User: The target is a bacterial flavodoxin-like domain-containing protein.

Target sequence: MATLVTYFSAEGTTAAVAKEFAAKIGADLFEIVPEQPYTAADIKWTNPLARCNKEQIGKKDVPVSGTIENFDNYDTVYIGFPIWYGQAPRVVYTFCKGYDWTGKTIHAFATSGGSGIGKTADKLGEYVPGAASVDAKLVHSASEI

Starting minibinder sequence: NKIEELKEIIESIGEVDDEEALEKILSDEELFEALKRFAGRYAMKRYGPFEHLKDMEFPSKEEKKEYLEFFILLFADALENEEEYKEVAKLQ

Structure prediction before any mutation:
Amino acid sequence: MATLVTYFSAEGTTAAVAKEFAAKIGADLFEIVPEQPYTAADIKWTNPLARCNKEQIGKKDVPVSGTIENFDNYDTVYIGFPIWYGQAPRVVYTFCKGYDWTGKTIHAFATSGGSGIGKTADKLGEYVPGAASVDAKLVHSASEI
Amino acid sequence: NKIEELKEIIESIGEVDDEEALEKILSDEELFEALKRFAGRYAMKRYGPFEHLKDMEFPSKEEKKEYLEFFILLFADALENEEEYKEVAKLQ
């Protein structure tokens, strides 16, 4: 039974949490990387014109880099990301569309400066069809995963 | 009314980069203002930030263009959230 920890991190917070957790449980680790990396300006949510706002509100398809070989070997997948507009960033959904989730147990761990978990599990579920279960948890550290 | 006119235009777009649809909004000051006010009020109600957009001044077409995509994205998002759409539309 293999476990994957995968994550998208815009500012490093999710990356630190994901790396610590994967090391703790001995899981494989994969970073979700957009083809066009985010700059500081791109993630400045207080700017209406920032890329992150347009992507999330516009439901944009954000291309991802890289591929996980042997994804089918994982029966448990942890997916880490910051909360954007009450759900996962669009790039996480693009990642999910690239794989078969049938029968997998999915644990989302979301990091946030102040947002609640919202409908994150429900929204993520739309992009992981066939999963055995999907839950989402707001975390401030790897120990809370 | 201007909100119904915006709905027809925006539902016809498919993508926000339809130049003809964008020009209809840019060339009609009442349409642009209605869209701006709607976007700011909806963003506040749905997400919390950006209410200030409803009061921003856009003295030139170039400045309107900078924000137009975001306003359209907010309006289109509202069309998928009928309760919030109706509440904000009443305020217009």
């Amino acid at each position: 039974m293999a476990t994957l920890v995968t994550y998208f991190s815009a500012e490093g917070t999710t990356a630190a949490v994901a790396k610590e957790f994967a090391a703790k449980i001995g899981a494989d680790l994969f970073e979700i990387v957009p083809e066009q990396p985010y700059t500081a300006a791109d993630i400045k949510w207080t700017n209406p014109l920032a890329r992150c706002n347009k992507e999330q509100i516009g439901k944009k398809d954000v291309p991802v880099s890289g591929t996980i070989e042997n994804f089918d070997n994982y029966d448990t997948v942890y997916i880490g990301f910051p909360i954007w507009y009450g759900q996962a960033p669009r790039v996480v959904y693009t990642f999910c569309k690239g794989y078969d989730w049938t029968g997998k147990t999915i644990h989302a761990f979301a990091t946030s400066g102040g947002s609640g978990i919202g409908k994150t599990a429900d929204k993520l579920g739309e992009y992981v069809p066939g999963a055995a279960s999907v839950d989402a948890k707001l975390v401030h550290s790897a120990s809370e995963i | 009314n201007k909100i119904e006119e915006l709905k027809e235009i925006i539902e016809s777009i498919g993508e926000v980069d339809d130049e003809e649809a964008l020009e209809k909004i840019l060339s009609d000051e009442e349409l642009f203002e209605a869209l701006k006010r709607f976007a700011g009020r909806y963003a506040m109600k749905r997400y919390g930030p950006f209410e200030h957009l409803k009061d921003m001044e856009f003295p030139s077409k170039e400045e309107k263009k900078e924000y137009l995509e975001f306003f359209i994205l907010l309006f289109a998002d509202a069309l998928e959230n009928e309760e919030e759409y109706k509440e904000v539309a009443k305020l217009q």

All structures and effects on binding here are computed by a structure prediction model, not measured.

What does Phe50→Arg do to the binder?

Model: Phe50 sits in a binder loop, against the target's Thr46, Pro48 and Asn53. With arginine, predicted binding is far weaker, and the model cannot place the binder with confidence. A flexible, charged side chain is probably a poor substitute for a flat, nonpolar ring on this patch. The starting design remains the parent, the best so far and the base for new substitutions.

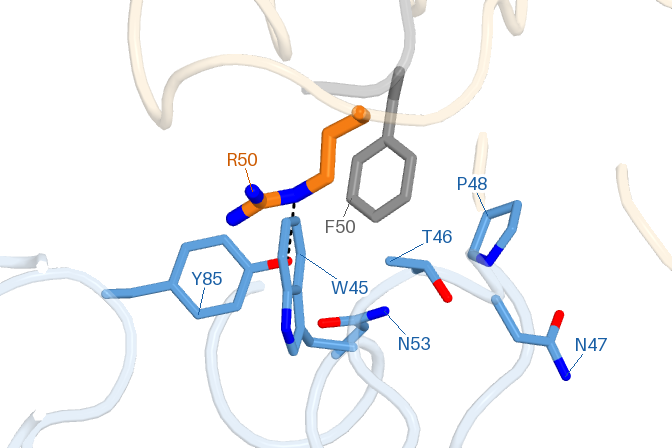
Phe50→Arg is shown with the old side chain in gray, the new one in orange, and target residues including Thr46, Pro48 and Asn53 in blue. Each close-up shows one of several predicted models, with close polar atoms joined by dashes; the description keeps to bonds found in a majority of the models.

User: What about Glu15→Asp + His52→Tyr?

Model: Glu15, in the binder's first helix, has no consistent target contact, while His52, in its fourth, just grazes target Pro48. The modelled interface improves, and this design becomes the parent. Asp15 stays out of contact, and Tyr52 brushes target Thr46 as well as Pro48. The larger ring may cover that loop better, but the gain cannot be assigned to either substitution alone.

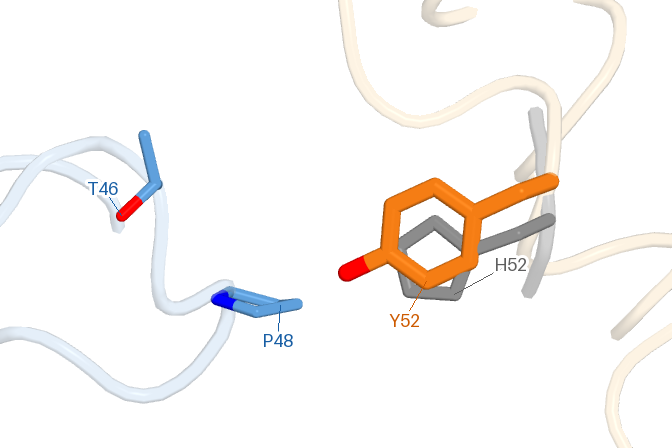
His52→Tyr is shown beside target Thr46 and Pro48.

User: How does Phe50→Tyr fare?

Model: In the parent, Phe50 rests on target Pro48 and Asn53. Tyrosine is predicted to destabilize the complex severely. It keeps the Pro48 contact and forms hydrogen bonds to target Asn53, Tyr85 and the backbone of Trp45. Those bonds may not repay the cost of stripping water from the hydroxyl and fitting it into the site.

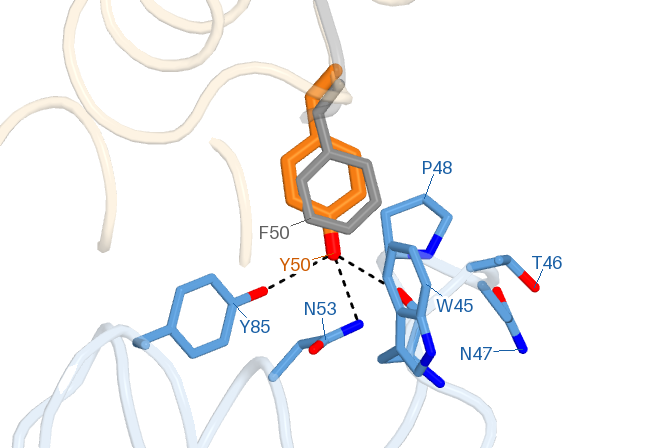
Phe50→Tyr appears among target residues including Trp45, Pro48, Asn53 and Tyr85.

User: And Tyr47→Leu + Leu74→Phe?

Model: Tyr47, in the binder's third helix, lies against target Ile57 and Tyr85, and Leu74, in its fifth, also meets Ile57. This design is far less likely to bind, by the model, and no reliable arrangement of the complex emerges. Moving the aromatic bulk from one helix to the other may spoil the fit around Ile57, though either substitution could be responsible.

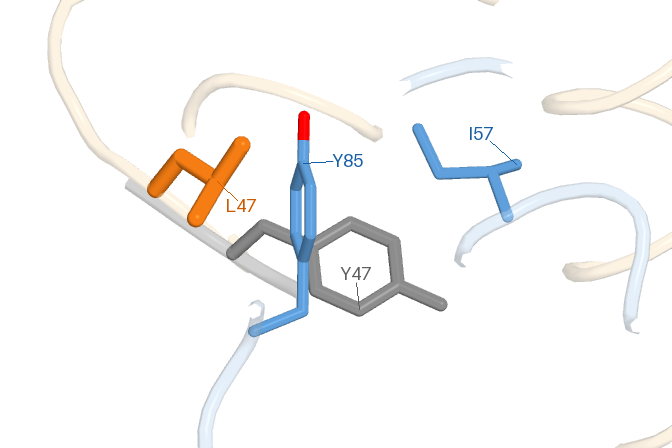
Tyr47→Leu is laid onto the parent's pose, with target Ile57 and Tyr85.

User: What happens with Phe70→Leu?

Model: Phe70, in the fifth helix, contacts target Pro48, Asn53 and Ile57. Predicted binding is stronger with leucine, which is carried into the new parent. Leu70 settles against target Pro48 and Leu49, while binder Tyr67 loses its contact with Pro48. A smaller, branched side chain may let the helix sit more comfortably against this nonpolar stretch of loop.

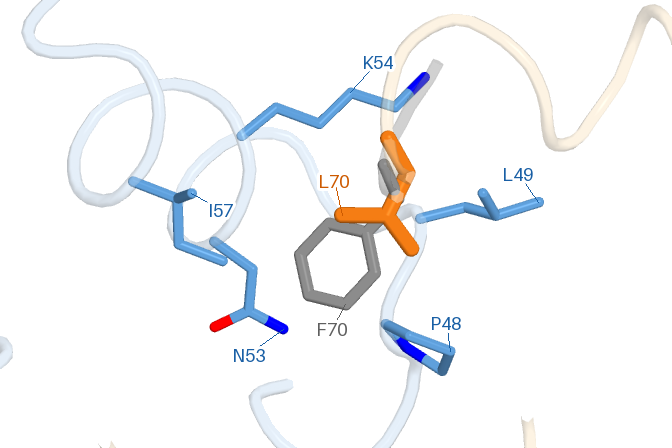
Phe70→Leu is shown with target Pro48, Leu49, Asn53, Lys54 and Ile57.

User: What is the effect of Tyr67→Phe?

Model: Tyr67, a turn away on the same helix, leans on target Leu49. Removing its hydroxyl is predicted to be harmful. Phe67 still touches Leu49, so the contacts do not explain the loss.

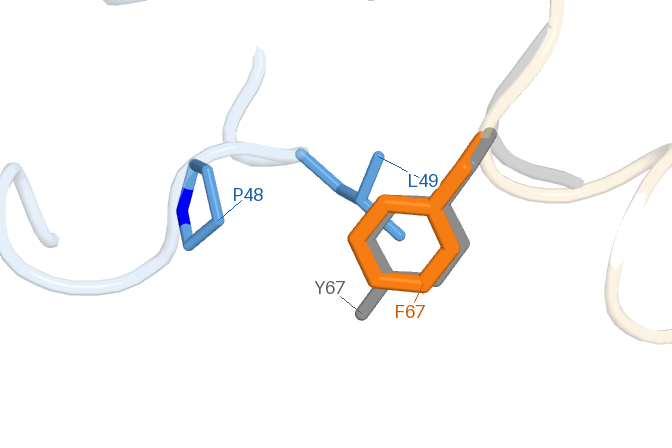
Tyr67→Phe appears next to target Pro48 and Leu49.

User: How about Phe50→Pro?

Model: The parent's Phe50 ring touches target Pro48 and Asn53. With proline, the modelled interface deteriorates sharply. Pro50 reaches only Pro48, and it probably also restricts the shape of the binder loop. Together with arginine and tyrosine, this suggests a site suited to a full-sized ring without a polar tip.

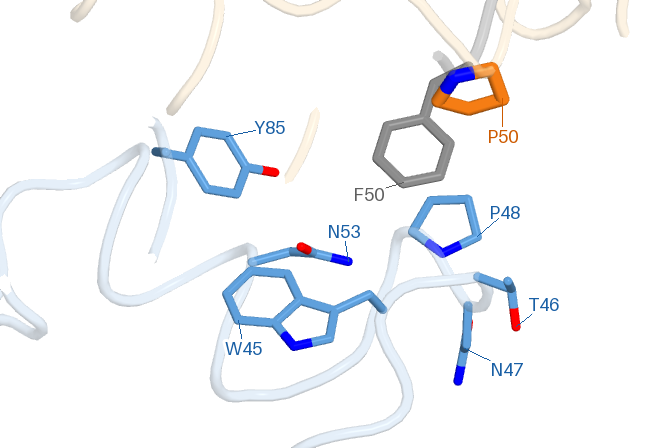
Phe50→Pro is shown with target residues including Pro48 and Asn53.

User: What does Tyr47→Leu do on its own?

Model: Tyr47 spans target Ile57 and Tyr85. Predicted binding is weaker with leucine. Leu47 keeps both partners, but binder Phe50 leaves target Asn53 and picks up Thr46 and Asn47. The tyrosine may therefore help position the nearby binder loop, beyond making its own contacts.

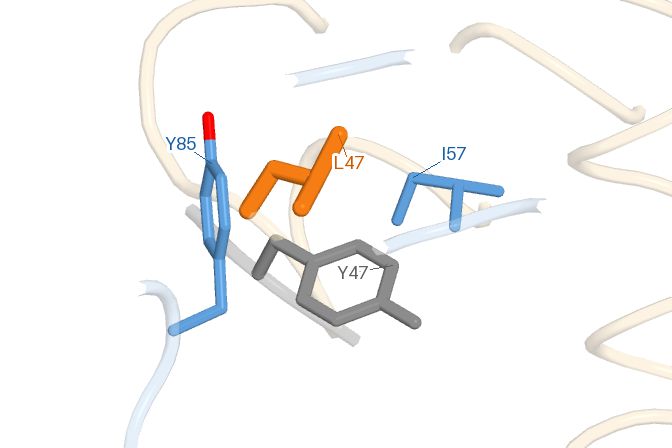
Tyr47→Leu is drawn with target Ile57 and Tyr85.

User: And Tyr67→Pro?

Model: Tyr67 contacts target Leu49 from within the fifth helix. Proline is predicted to destabilize the complex greatly, leaving the binder's placement uncertain. Since proline lacks the backbone hydrogen used in helical hydrogen bonds, it likely distorts the helix that carries much of the interface.

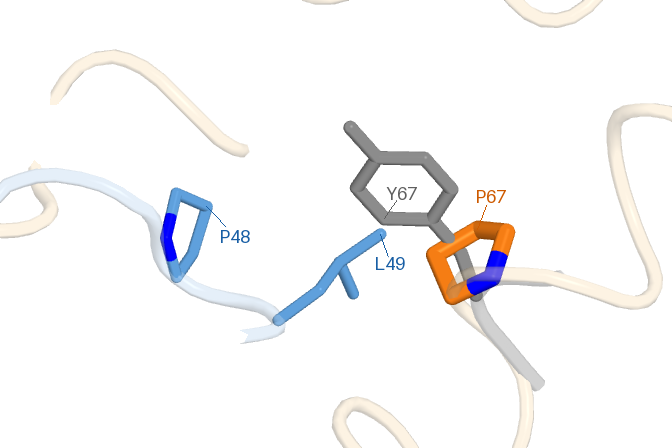
Tyr67→Pro is shown near target Pro48 and Leu49.

User: What comes of Met44→Glu + Ala76→Arg?

Model: Neither Met44, in the third helix, nor Ala76, in the fifth, has a lasting contact with the target. The pair is predicted to be roughly harmless, with no clear gain, so the parent is kept. Neither new side chain engages the target, which may be why the charges are tolerated, although binder Phe50 loses touch with target Asn53.

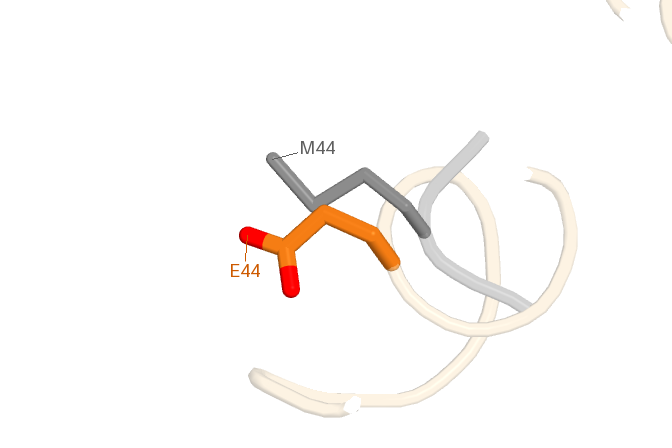
Met44→Glu is shown with no target residue close enough to draw.

User: How does Leu70→Tyr turn out?

Model: Leu70 nestles against target Pro48 and Leu49. With tyrosine, the design is much less likely to bind, by the model, and there is no dependable pose to inspect. Leucine has now outperformed both phenylalanine and tyrosine, suggesting that an aromatic ring is too bulky or rigid here.

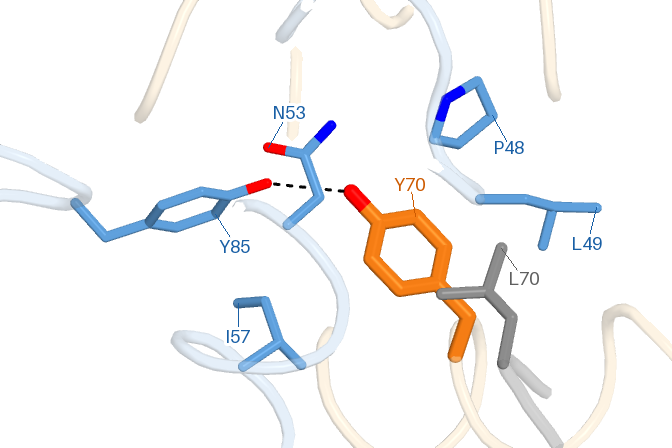
Leu70→Tyr appears with target Pro48, Leu49, Asn53, Ile57 and Tyr85.

User: What about Tyr52→Ile?

Model: Tyr52 lightly touches target Thr46 and Pro48. The modelled interface deteriorates with isoleucine, which makes no consistent target contact. The shorter side chain probably cannot reach the loop. This supports a role for Tyr52, though it does not isolate the earlier change from histidine.

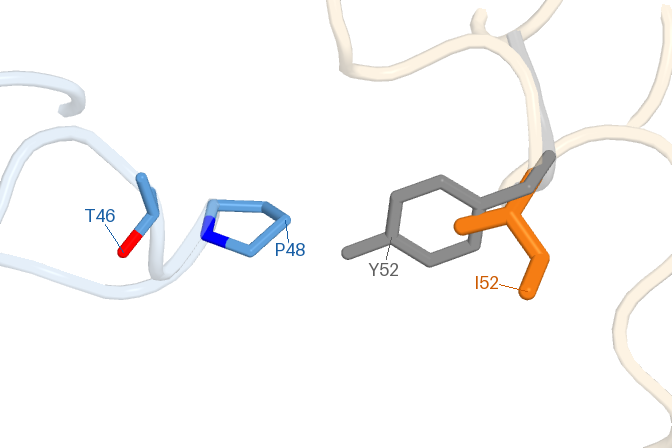
Tyr52→Ile is drawn with target Thr46 and Pro48.

User: What does Leu74→Tyr do?

Model: Leu74 makes a nonpolar contact with target Ile57. The substitution is predicted to be very harmful. Tyr74 retains Ile57 and adds both packing and a hydrogen bond with target Tyr85, so the contacts alone do not account for the result. One possibility is that the larger ring crowds the meeting point of the binder's helices and the target.

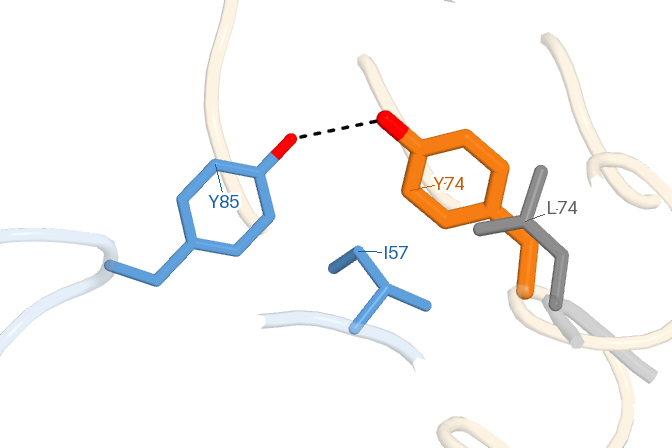
Leu74→Tyr is shown beside target Ile57 and Tyr85.

User: And Phe71→Leu?

Model: Phe71 lies in the fifth helix, without a regular partner on the target. Predicted binding is much weaker with leucine. Leu71 has no such partner either, so any explanation is indirect. The ring may support the binder's own core and keep the contacting helices aligned.

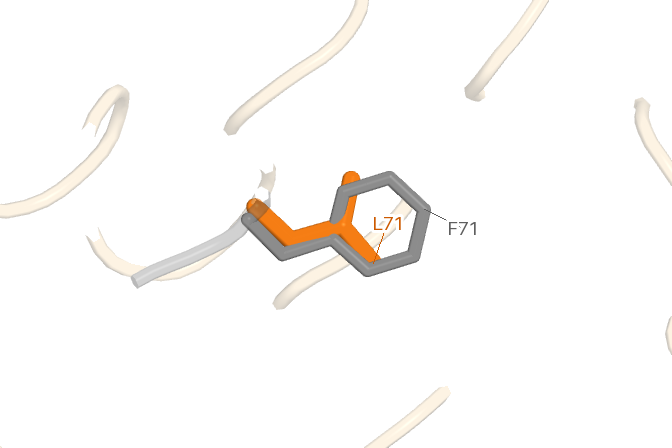
Phe71→Leu appears without target residues, as none is near enough to draw.

User: What is predicted for Asp77→Asn?

Model: Asp77, farther along the fifth helix, forms a salt bridge with target Lys59 in the parent. The modelled interface deteriorates badly. Asn77 instead hydrogen-bonds to the backbone of target Ile57, and binder Leu73 loses contact with target Lys54. Since aspartate and asparagine are similar in size, the missing negative charge is the likely cause.

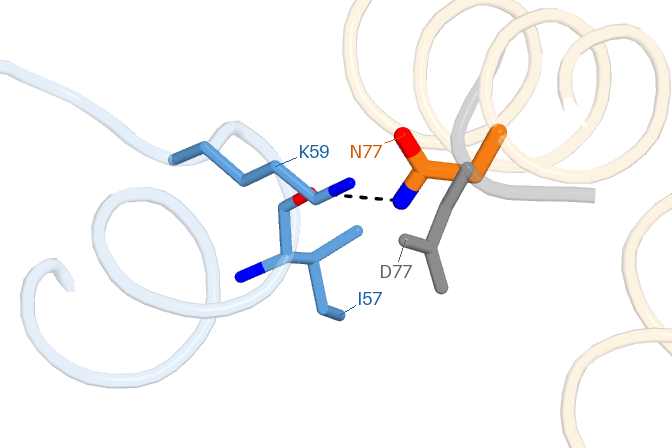
Asp77→Asn is shown with target Ile57 and Lys59.

User: How does Tyr67→Thr + Leu74→Ile fare?

Model: Tyr67 rests on target Leu49, and Leu74 on target Ile57. Together the substitutions are predicted to destabilize the complex strongly, and the model finds no convincing way to seat the binder. Both new side chains branch close to the backbone, which helices tend to disfavor, and threonine also has less reach than tyrosine. Their separate effects are unknown.

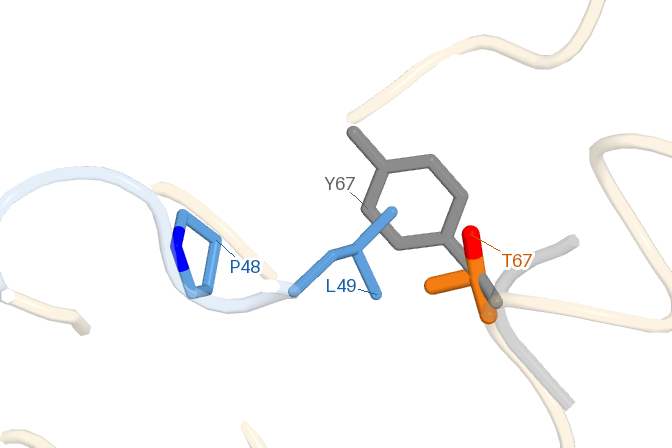
Tyr67→Thr is drawn with target Pro48 and Leu49.

User: What happens with Pro49→Arg?

Model: Pro49 sits in the binder loop beside Phe50 and makes no sustained target contact. Arginine is predicted to be helpful, and this design becomes the parent. Arg49 forms a hydrogen bond with target Asn53. Its long side chain probably supplies a polar contact that proline cannot, and removing proline may also relax the loop.

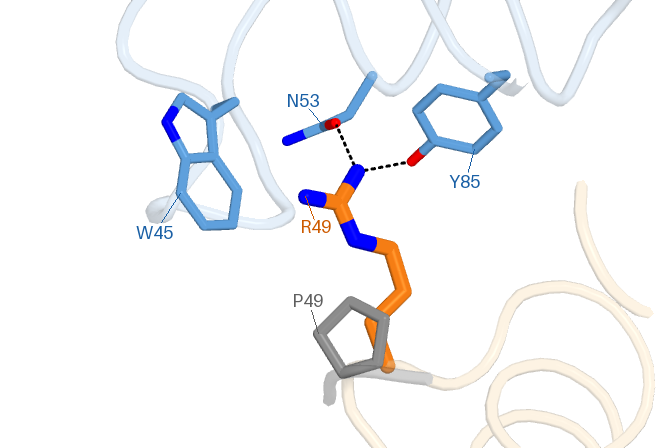
Pro49→Arg is shown with target Trp45, Asn53 and Tyr85.

User: Which design is best overall?

Model: It is the one carrying Glu15→Asp + Pro49→Arg + His52→Tyr + Phe70→Leu. Its predicted binding is far stronger than that of the starting design, and its interface is modelled with confidence.

Its sequence is: NKIEELKEIIESIGDVDDEEALEKILSDEELFEALKRFAGRYAMKRYGRFEYLKDMEFPSKEEKKEYLELFILLFADALENEEEYKEVAKLQ

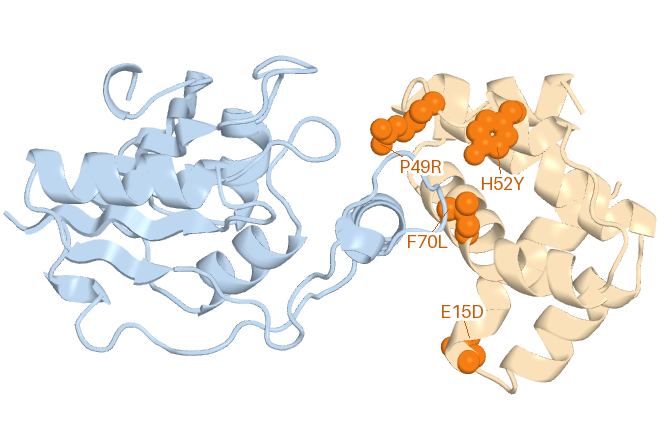
The whole complex is shown with the target in pale blue, the binder in pale orange, and the side chains that differ from the start as orange spheres.

User: What does this target want from a binder?

Model: The predictions favor closely fitted nonpolar side chains over the target's Pro48, Leu49, Ile57 and Tyr85. On the binder, that means phenylalanine at 50 against target Pro48 and Asn53, leucine at 70 against Pro48 and Leu49, and leucine at 74 against Ile57. Tyrosine is preferred among the residues tried at binder positions 47, 52 and 67, and arginine at 49 offers a hydrogen bond to target Asn53.

They also favor acidic side chains facing the target's lysines. In the best design, binder Glu69 pairs with target Lys54 and Lys60, binder Glu80 pairs with target Lys59, and binder Leu73 lies against target Lys54, Gly58 and Lys60, though none of these binder positions is varied. Binder Asp77 appears worth keeping, even though its salt bridge is not seen in that design. So does binder Phe71, possibly to support the fold.

On the binder, the predictions argue against arginine, tyrosine or proline at 50, aromatic rings at 70, tyrosine at 74, and proline at 67. Extra hydrogen bonds alone do not ensure stronger predicted binding: they accompany a gain at the previously unused position 49, but large losses where tyrosine replaces a nonpolar side chain at 50 or 74.